# A nanobody against cell division protein ZapA

The target is cell division protein ZapA from a Deltaproteobacteria bacterium.

Target sequence: MATKKSVSVRILDQTFHMTTDASPERVDKIAEFLSKNLQQAIMKSKSGSPYQAAILAALNITEKYFDAIEKQGELKSRVTEKSKKILGLLESAGSPAKHP

Starting nanobody, numbered sequentially along the chain: DVQLVESGGGLVQPGGSLRLSCAASGDVSSIILEGWYRQAPGKQRELVATISRGGITYYADSVKGRFTISRDNAKNTVYLQMNSLRPEDTAVYYCNAVTLNRSGEFNKYWGQGTLVTVSS

Here is the predicted structure of the unmutated complex.
């Protein structure tokens, strides 16, 4: 169980303070990922509104999140199927404690 | 306000290299993002690469591994090094800068464009 710490995180041109139990390395990765998405949204946005740019960045990040969940589910299914095949092979060999 | 002046475009053979420059003047301390767009004939302008004040870069998939964006802060100049050029890279390349004003709004500034032609 990790202890929460107060950290400062720079995102583009601003510094934020937050409490987190994530490692400094993970906080840096999160900040970098968010900053990349924000600068893409700012560059692509036709509006001068930082709020609208932030919403666009949040939408893009949310899409990536659901894509990652979907891919994780696909991988878990393949691991489960391979595990069933291995168990079946072991049971067919009739070998309780020894293997040839 | 910010003024942007591009240079370095030209004619080059496939597989060749060019380096584009974008010199910024005026209120350069307000710039938070810089980048390059390109527009091929009959196509929409597309984002090619960006660099933040902190050095975070982004590249379009079509140019990853071939193009490199960098900045010389002493000269207030952003560069786009273009290697392994292909005919589909032919376009007018535009430098872009984004400032953040005191009202918290973004303003965007554009250069005049520099033509890159990749052809035998």
């Amino acid at each position: 169980m990790a202890t929460k710490k107060s950290v400062s995180v720079r995102i583009l041109d601003q510094t934020f303070h937050m409490t987190t139990d994530a490692s400094p390395e993970r906080v840096d990765k999160i900040a970098e990922f968010l900053s990349k998405n924000l600068q893409q949204a700012i560059m692509k946005s036709k509006s001068g509104s930082p709020y609208q740019a932030a919403i666009l960045a949040a939408l893009n990040i949310t899409e990536k999140y659901f894509d990652a969940i979907e891919k994780q589910g696909e991988l878990k299914s393949r691991v489960t199927e391979k595990s069933k095949k291995i168990l079946g092979l072991l049971e067919s060999a009739g070998s309780p404690a020894k293997h040839p | 306000d910010v003024q942007l002046v591009e240079s370095g475009g030209g004619l080059v053979q496939p597989g060749g290299s060019l380096r584009l420059s974008c010199a910024a003047s005026g209120d350069v301390s307000s710039i938070i993002l810089e980048g390059w767009y390109r527009q091929a004939p009959g196509k929409q302008r597309e984002l090619v690469a960006t660099i933040s004040r902190g050095g975070i870069t982004y590249y379009a998939d079509s140019v990853k591994g071939r193009f490199t964006i960098s900045r010389d802060n002493a000269k207030n100049t952003v560069y786009l090094q273009m290697n392994s050029l292909r005919p589909e890279d032919t376009a007018v390349y535009y430098c872009n800068a984004v400032t953040l004003n005191r009202s918290g709004e973004f303003n965007k500034y554009w250069g005049q464009g520099t033509l890159v032609t990749v052809s035998s």

None of these binders has been made or assayed, and all structures and effects on binding are computed predictions.

## The CDR loops and the target helix

Variant 1 combines I56D in CDR2 with F106I in CDR3. Binder I56 lies against target K36 and Q39, while F106 covers target I42, G48 and P50. The pair is predicted to be damaging, so the starting design remains the current lead. No reliable complex emerges, and either loss of hydrophobic surface could be responsible.

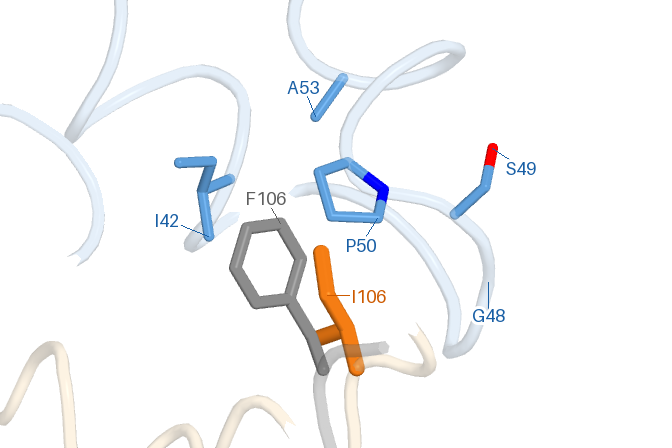
Binder F106I near target I42, G48 and P50, with the old side chain gray, the new one orange and target residues blue. Only one of the repeated predictions is pictured each time, with dashes for its possible hydrogen bonds; some don't hold up in repeat predictions, and the text doesn't count them.

Variant 2 makes I32Y and G35A in CDR1, where I32 rests against target D13 and G35 grazes target M43. These mutations are predicted to be tolerated, without gain, and are not kept. The tyrosine only brushes the target. The alanine meets M43, but binder N96 loses that contact, so packing seems merely redistributed.

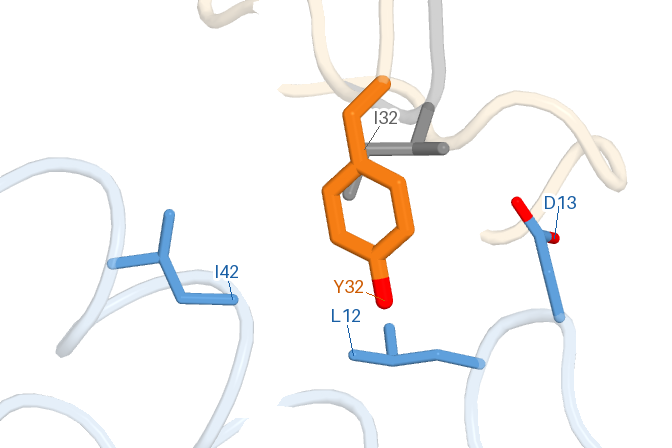
Binder I32Y beside target L12, D13 and I42.

Variant 3 carries F106V alone, replacing the ring over target I42, G48 and P50. It is expected to hurt and is dropped. The binding mode becomes uncertain, suggesting that a short, branched side chain cannot span this patch as a ring does.

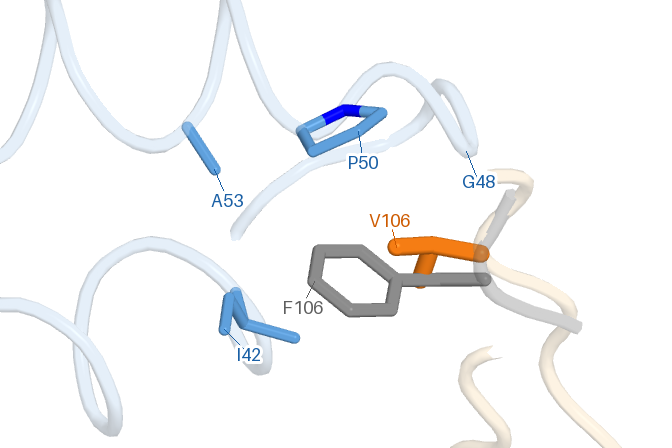
Binder F106V with target I42, G48 and P50.

Variant 4 pairs I32M, beside target D13, with S52Y, at a CDR2 serine that just reaches target Q39. The combination is predicted to be deleterious and is discarded. It yields no dependable structure; tyrosine may crowd position 52, but the methionine could also contribute.

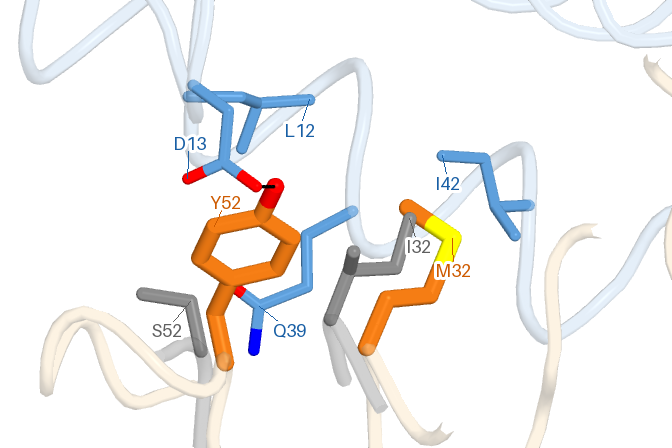
Binder S52Y and I32M near target L12, D13 and Q39.

Variant 5 introduces G54N and Y58N in CDR2. G54 has no stable contact, and Y58 leans on target Q40. Together they are predicted to be beneficial, and this becomes the current lead. N58 still meets Q40 and now hydrogen-bonds to the backbone of target K36, while N54 skims target R10 and L12. The new bond is a plausible cause, although neither mutation is tried alone.

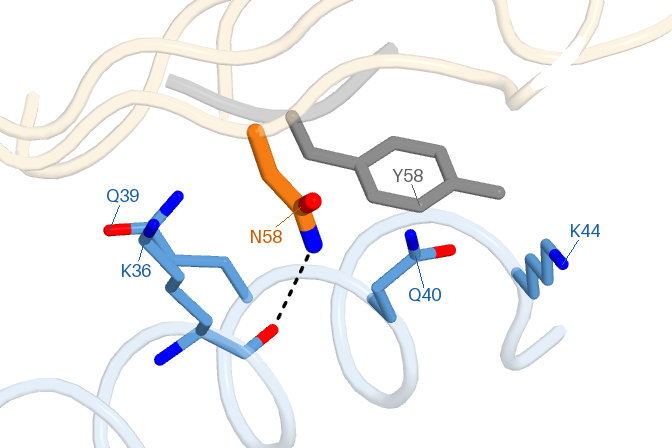
Binder Y58N beside target K36, Q39 and Q40.

## Around target Q39 and M43

Variant 6 combines S52L, against target Q39, with K108D in CDR3. K108 hydrogen-bonds to the backbone of target I42, M43 and S45. The prediction is strongly deleterious, and the lead stands. No credible complex forms in the model. Lysine suits the exposed carbonyl oxygens at a helix end, which aspartate would probably repel, though the leucine may add to the damage.

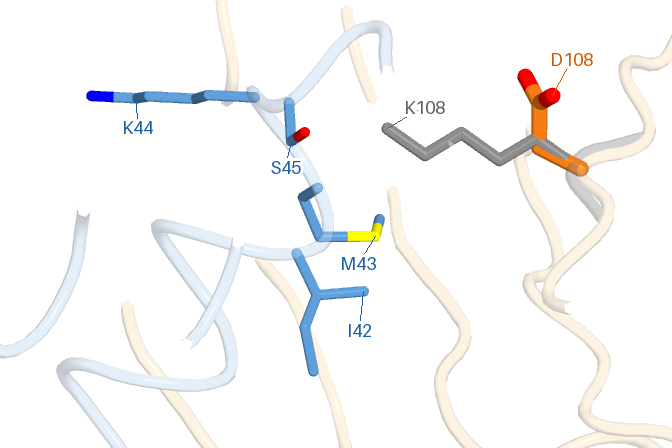
Binder K108D, overlaid on the earlier design's pose, with target I42, M43 and S45.

In variant 7, G35L and T57I replace binder residues that lightly touch target M43 and K36, respectively. The pair is expected to hurt severely and is set aside. The nanobody's placement becomes unreliable. Position 35 may have room for alanine but not leucine, although T57I cannot be excluded.

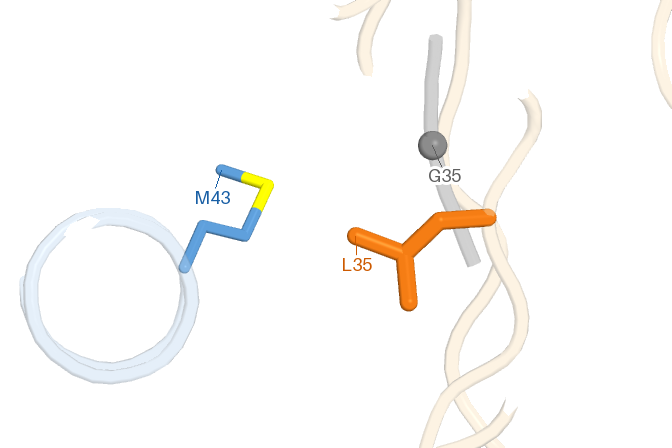
Binder G35L next to target M43.

## The target strand and the P50 patch

Variant 8 makes N54D, near target R10 and L12, and F106Y, over target I42, G48, S49 and P50. This is predicted to be advantageous, and both mutations enter the lead. D54 forms a salt bridge with R10. Y106 preserves the ring contacts with I42, G48 and P50, along with a backbone hydrogen bond to G48. Either change could explain the gain.

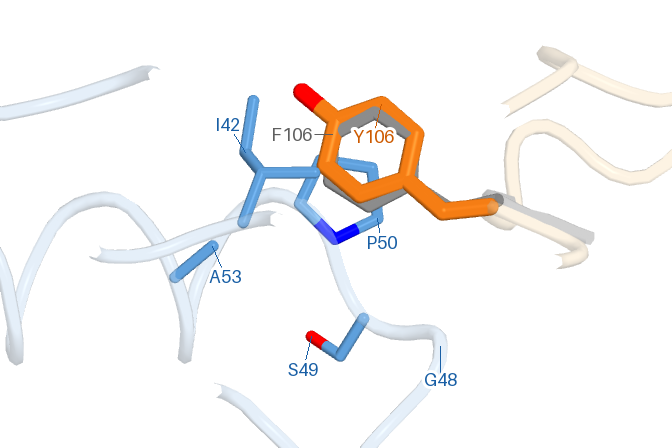
Binder F106Y with target I42, G48, S49 and P50.

Variant 9 applies D54N alone, removing the charge paired with target R10. The reversion is predicted to be neutral, so the lead keeps D54. Asparagine again only skims R10 and L12. The salt bridge therefore seems to add little, which points to F106Y as the source of the preceding gain, though the contacts do not show why its hydroxyl helps.

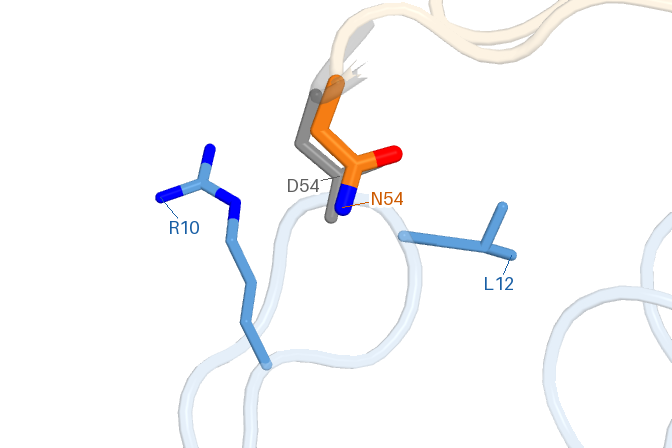
Binder D54N beside target R10 and L12.

Variant 10 introduces S52D, where serine makes glancing contact with target L12 and Q39. The mutation is expected to help and is carried forward. D52 rests against L12 and hydrogen-bonds to Q39, while binder I56 gains contact with target S35. A compact carboxylate probably reaches the glutamine amide better than serine does.

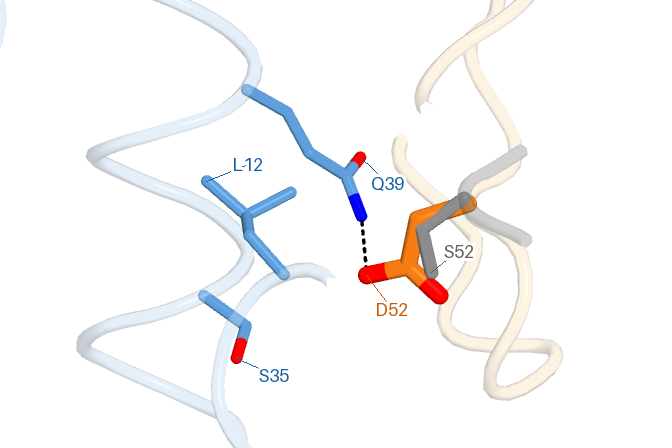
Binder S52D among target L12, S35 and Q39.

Variant 11 pairs L33I in CDR1 with E105R in CDR3. L33 sits against target Q39, I42 and M43, and E105 grazes target G48 and P50. The predicted effect is neutral, and neither is adopted. I33 retains the packing and adds target L12, while R105 hydrogen-bonds to the backbone of target S47. Extra contacts need not improve a design.

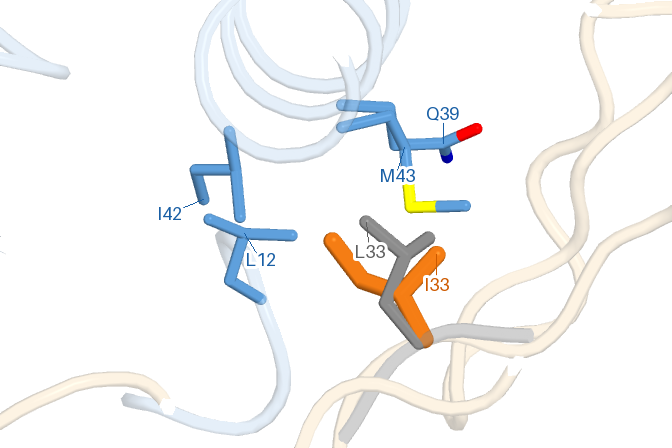
Binder L33I with target L12, Q39, I42 and M43.

## CDR3, CDR1 and the target loops

Variant 12 combines Y106M and K108S, changing both the ring over target P50 and the lysine bonded to the target backbone around M43. It is predicted to be highly damaging and is rejected. M106 still meets target I42 and P50 but loses packing against G48, and S108 makes no lasting contact. Serine is presumably too short to replace lysine, although the two losses cannot be separated.

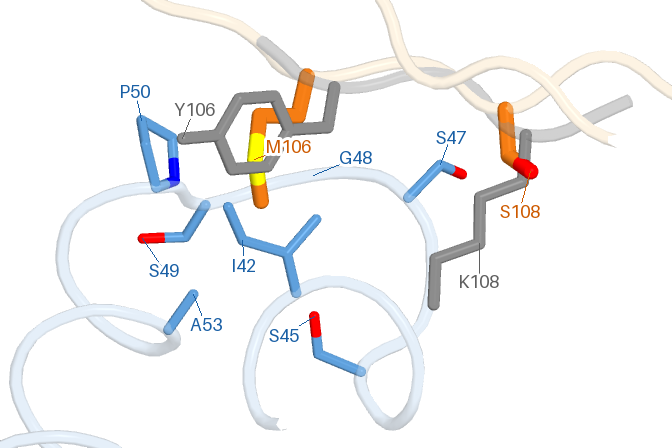
Binder Y106M and K108S near target I42, S45, G48 and P50.

Variant 13 makes G35V, close to target M43, and R53Y, at a CDR2 arginine lying against target D13. The pair is expected to hurt badly, leaving the lead unchanged. No trustworthy arrangement is found. Valine may crowd M43, as suspected for leucine, and tyrosine removes a positive charge beside an acidic residue.

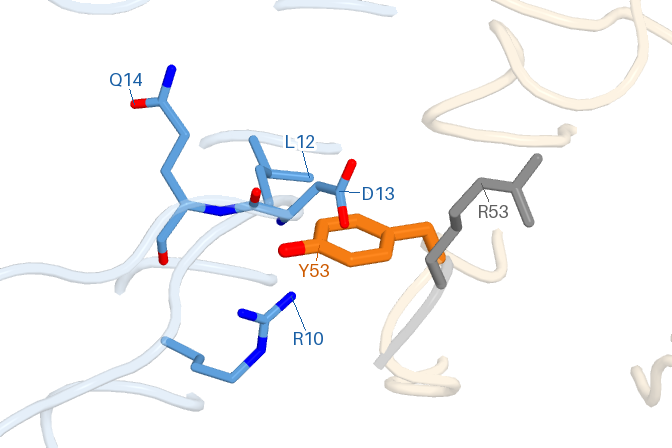
Binder R53Y, overlaid on the earlier design's pose, with target R10, L12 and D13.

## CDR2 between the target strand and helix

Variant 14 revisits D54N, at the salt bridge to target R10, alongside G104N, at a CDR3 glycine that brushes target P50. The pair is predicted to be beneficial and becomes the current lead. N54 now hydrogen-bonds to R10 and the backbone of target L12, while N104 lightly touches target G48 and P50. Because D54N was neutral before D52 arrived, the gain may reflect G104N, the altered surroundings of position 54, or both.

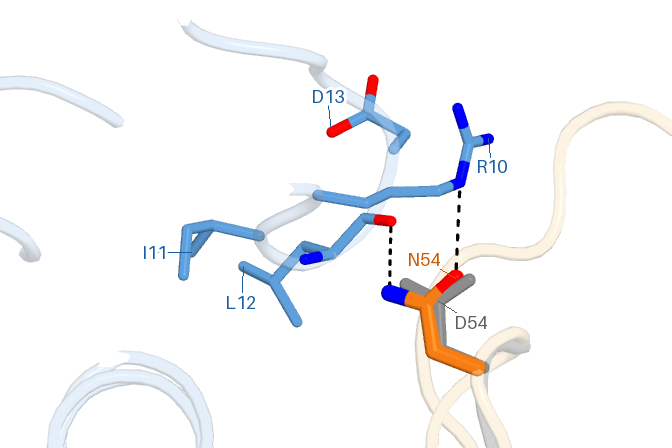
Binder D54N with target R10, L12 and D13.

Variant 15 replaces that asparagine, bonded to target R10 and L12, through N54H. This is predicted to be deleterious and is not kept. Histidine preserves the L12 backbone bond but loses the hydrogen bond to R10, and binder D52 loses contact with L12. The ring probably fits less well than the smaller amide.

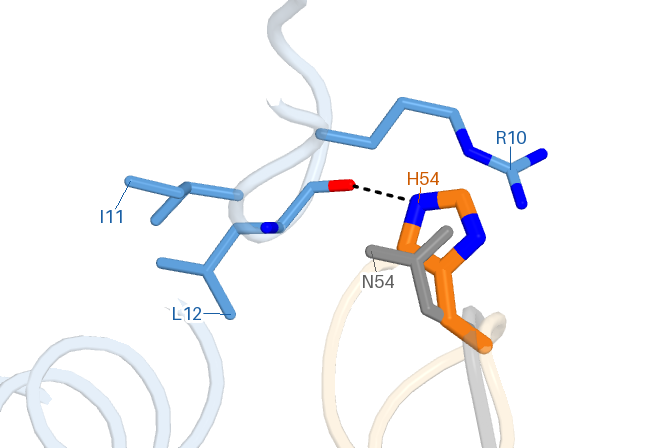
Binder N54H beside target R10, I11 and L12.

Variant 16 combines T50Q and D52N. Both original residues hydrogen-bond to target Q39; T50 also touches target M43, and D52 target L12. The prediction is damaging, so the lead stays. Both replacements still bond to Q39, but Q50 loses M43, as does binder L33, and framework Y37 loses its bond to the M43 backbone. Disturbed packing and the lost charge are both possible causes.

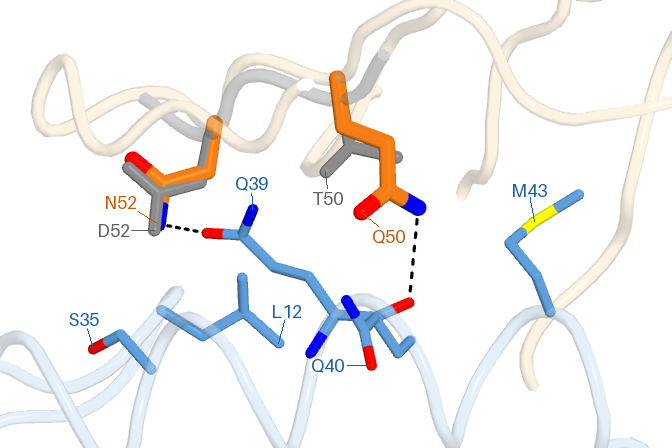
Binder D52N and T50Q with target L12, Q39 and M43.

Variant 17 makes N54R, at the hydrogen bonds to target R10 and L12, and Y106G, at the ring over target I42 and P50. The pair is predicted to be severely deleterious and is discarded. R54 loses those bonds and sets a positive charge against R10, while G106 only grazes target S47 and G48. Both changes probably contribute.

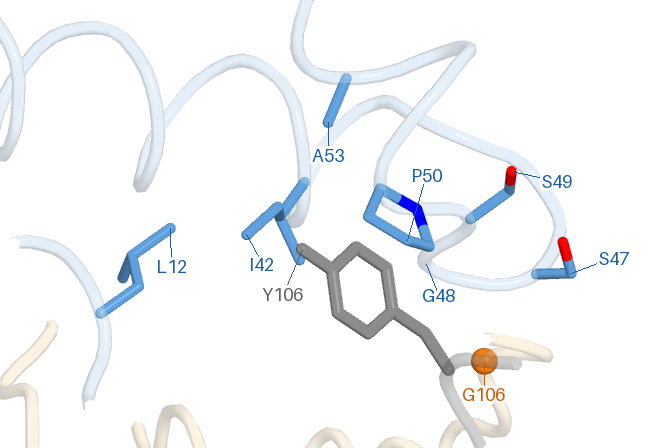
Binder Y106G near target I42, G48 and P50.

Variant 18 isolates D52N, at the aspartate contacting target L12 and Q39. It is expected to hurt greatly, even more than when paired with T50Q, and D52 is retained. Asparagine keeps both partners and the hydrogen bond, although binder T50, I56 and V98 each lose some packing. The carboxylate itself seems important, but the local contacts do not explain so large an effect.

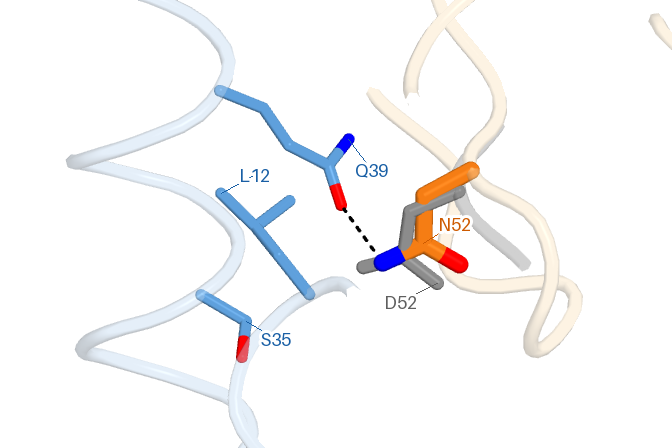
Binder D52N among target L12, S35 and Q39.

## CDR1 beside target D13

Variant 19 shortens the side chain against target D13 through I32V. It is predicted to be tolerated, with no advantage, so the lead keeps I32. Valine maintains the contact, suggesting that the extra carbon matters little.

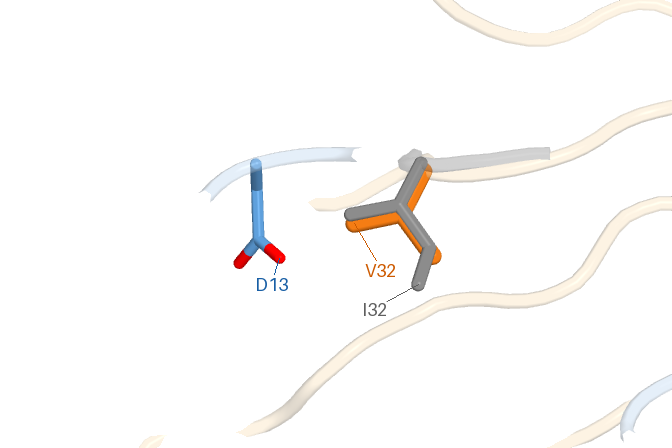
Binder I32V next to target D13.

## What ZapA wants from a binder

The best design is variant 14, carrying S52D, G54N, Y58N, F106Y and G104N. It is predicted to bind far better than the starting nanobody, with a confidently modelled interface.

Final sequence: DVQLVESGGGLVQPGGSLRLSCAASGDVSSIILEGWYRQAPGKQRELVATIDRNGITNYADSVKGRFTISRDNAKNTVYLQMNSLRPEDTAVYYCNAVTLNRSNEYNKYWGQGTLVTVSS

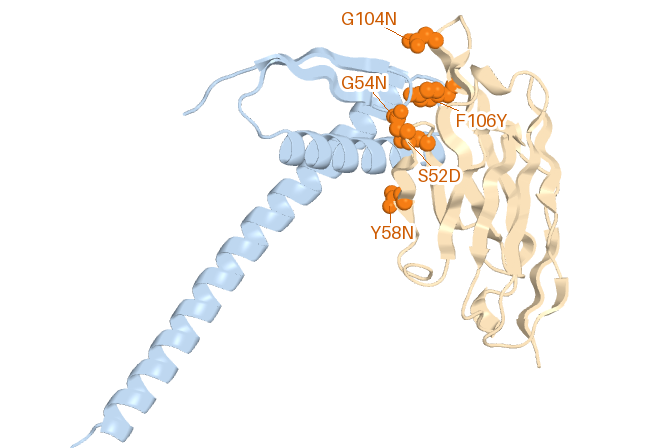
The final complex, with the target pale blue, the binder pale orange and side chains that differ from the start as orange spheres.

The predictions favor a largely hydrophobic cradle for target I42 and M43, supplied by binder L33, Y37, L47, T50 and V98. In CDR3, they favor an aromatic ring at 106, preferably tyrosine, over target I42, G48 and P50, and lysine at 108 to reach the backbone at the helix end.

In CDR2, they favor compact polar residues around I56: T50 and especially D52 for target Q39, N54 for target R10 and L12, and N58 for the backbone of target K36. The support for N58, and for N104 in CDR3, comes only from paired mutations. Binder positions 32, 33 and 105 appear more forgiving.

The clearest changes to avoid are valine at 106, asparagine at 52 and histidine at 54. Paired mutations also argue against other nonaromatic residues at 106, bulky residues at 52, anything larger than alanine at 35, and replacing K108 with a short or acidic side chain.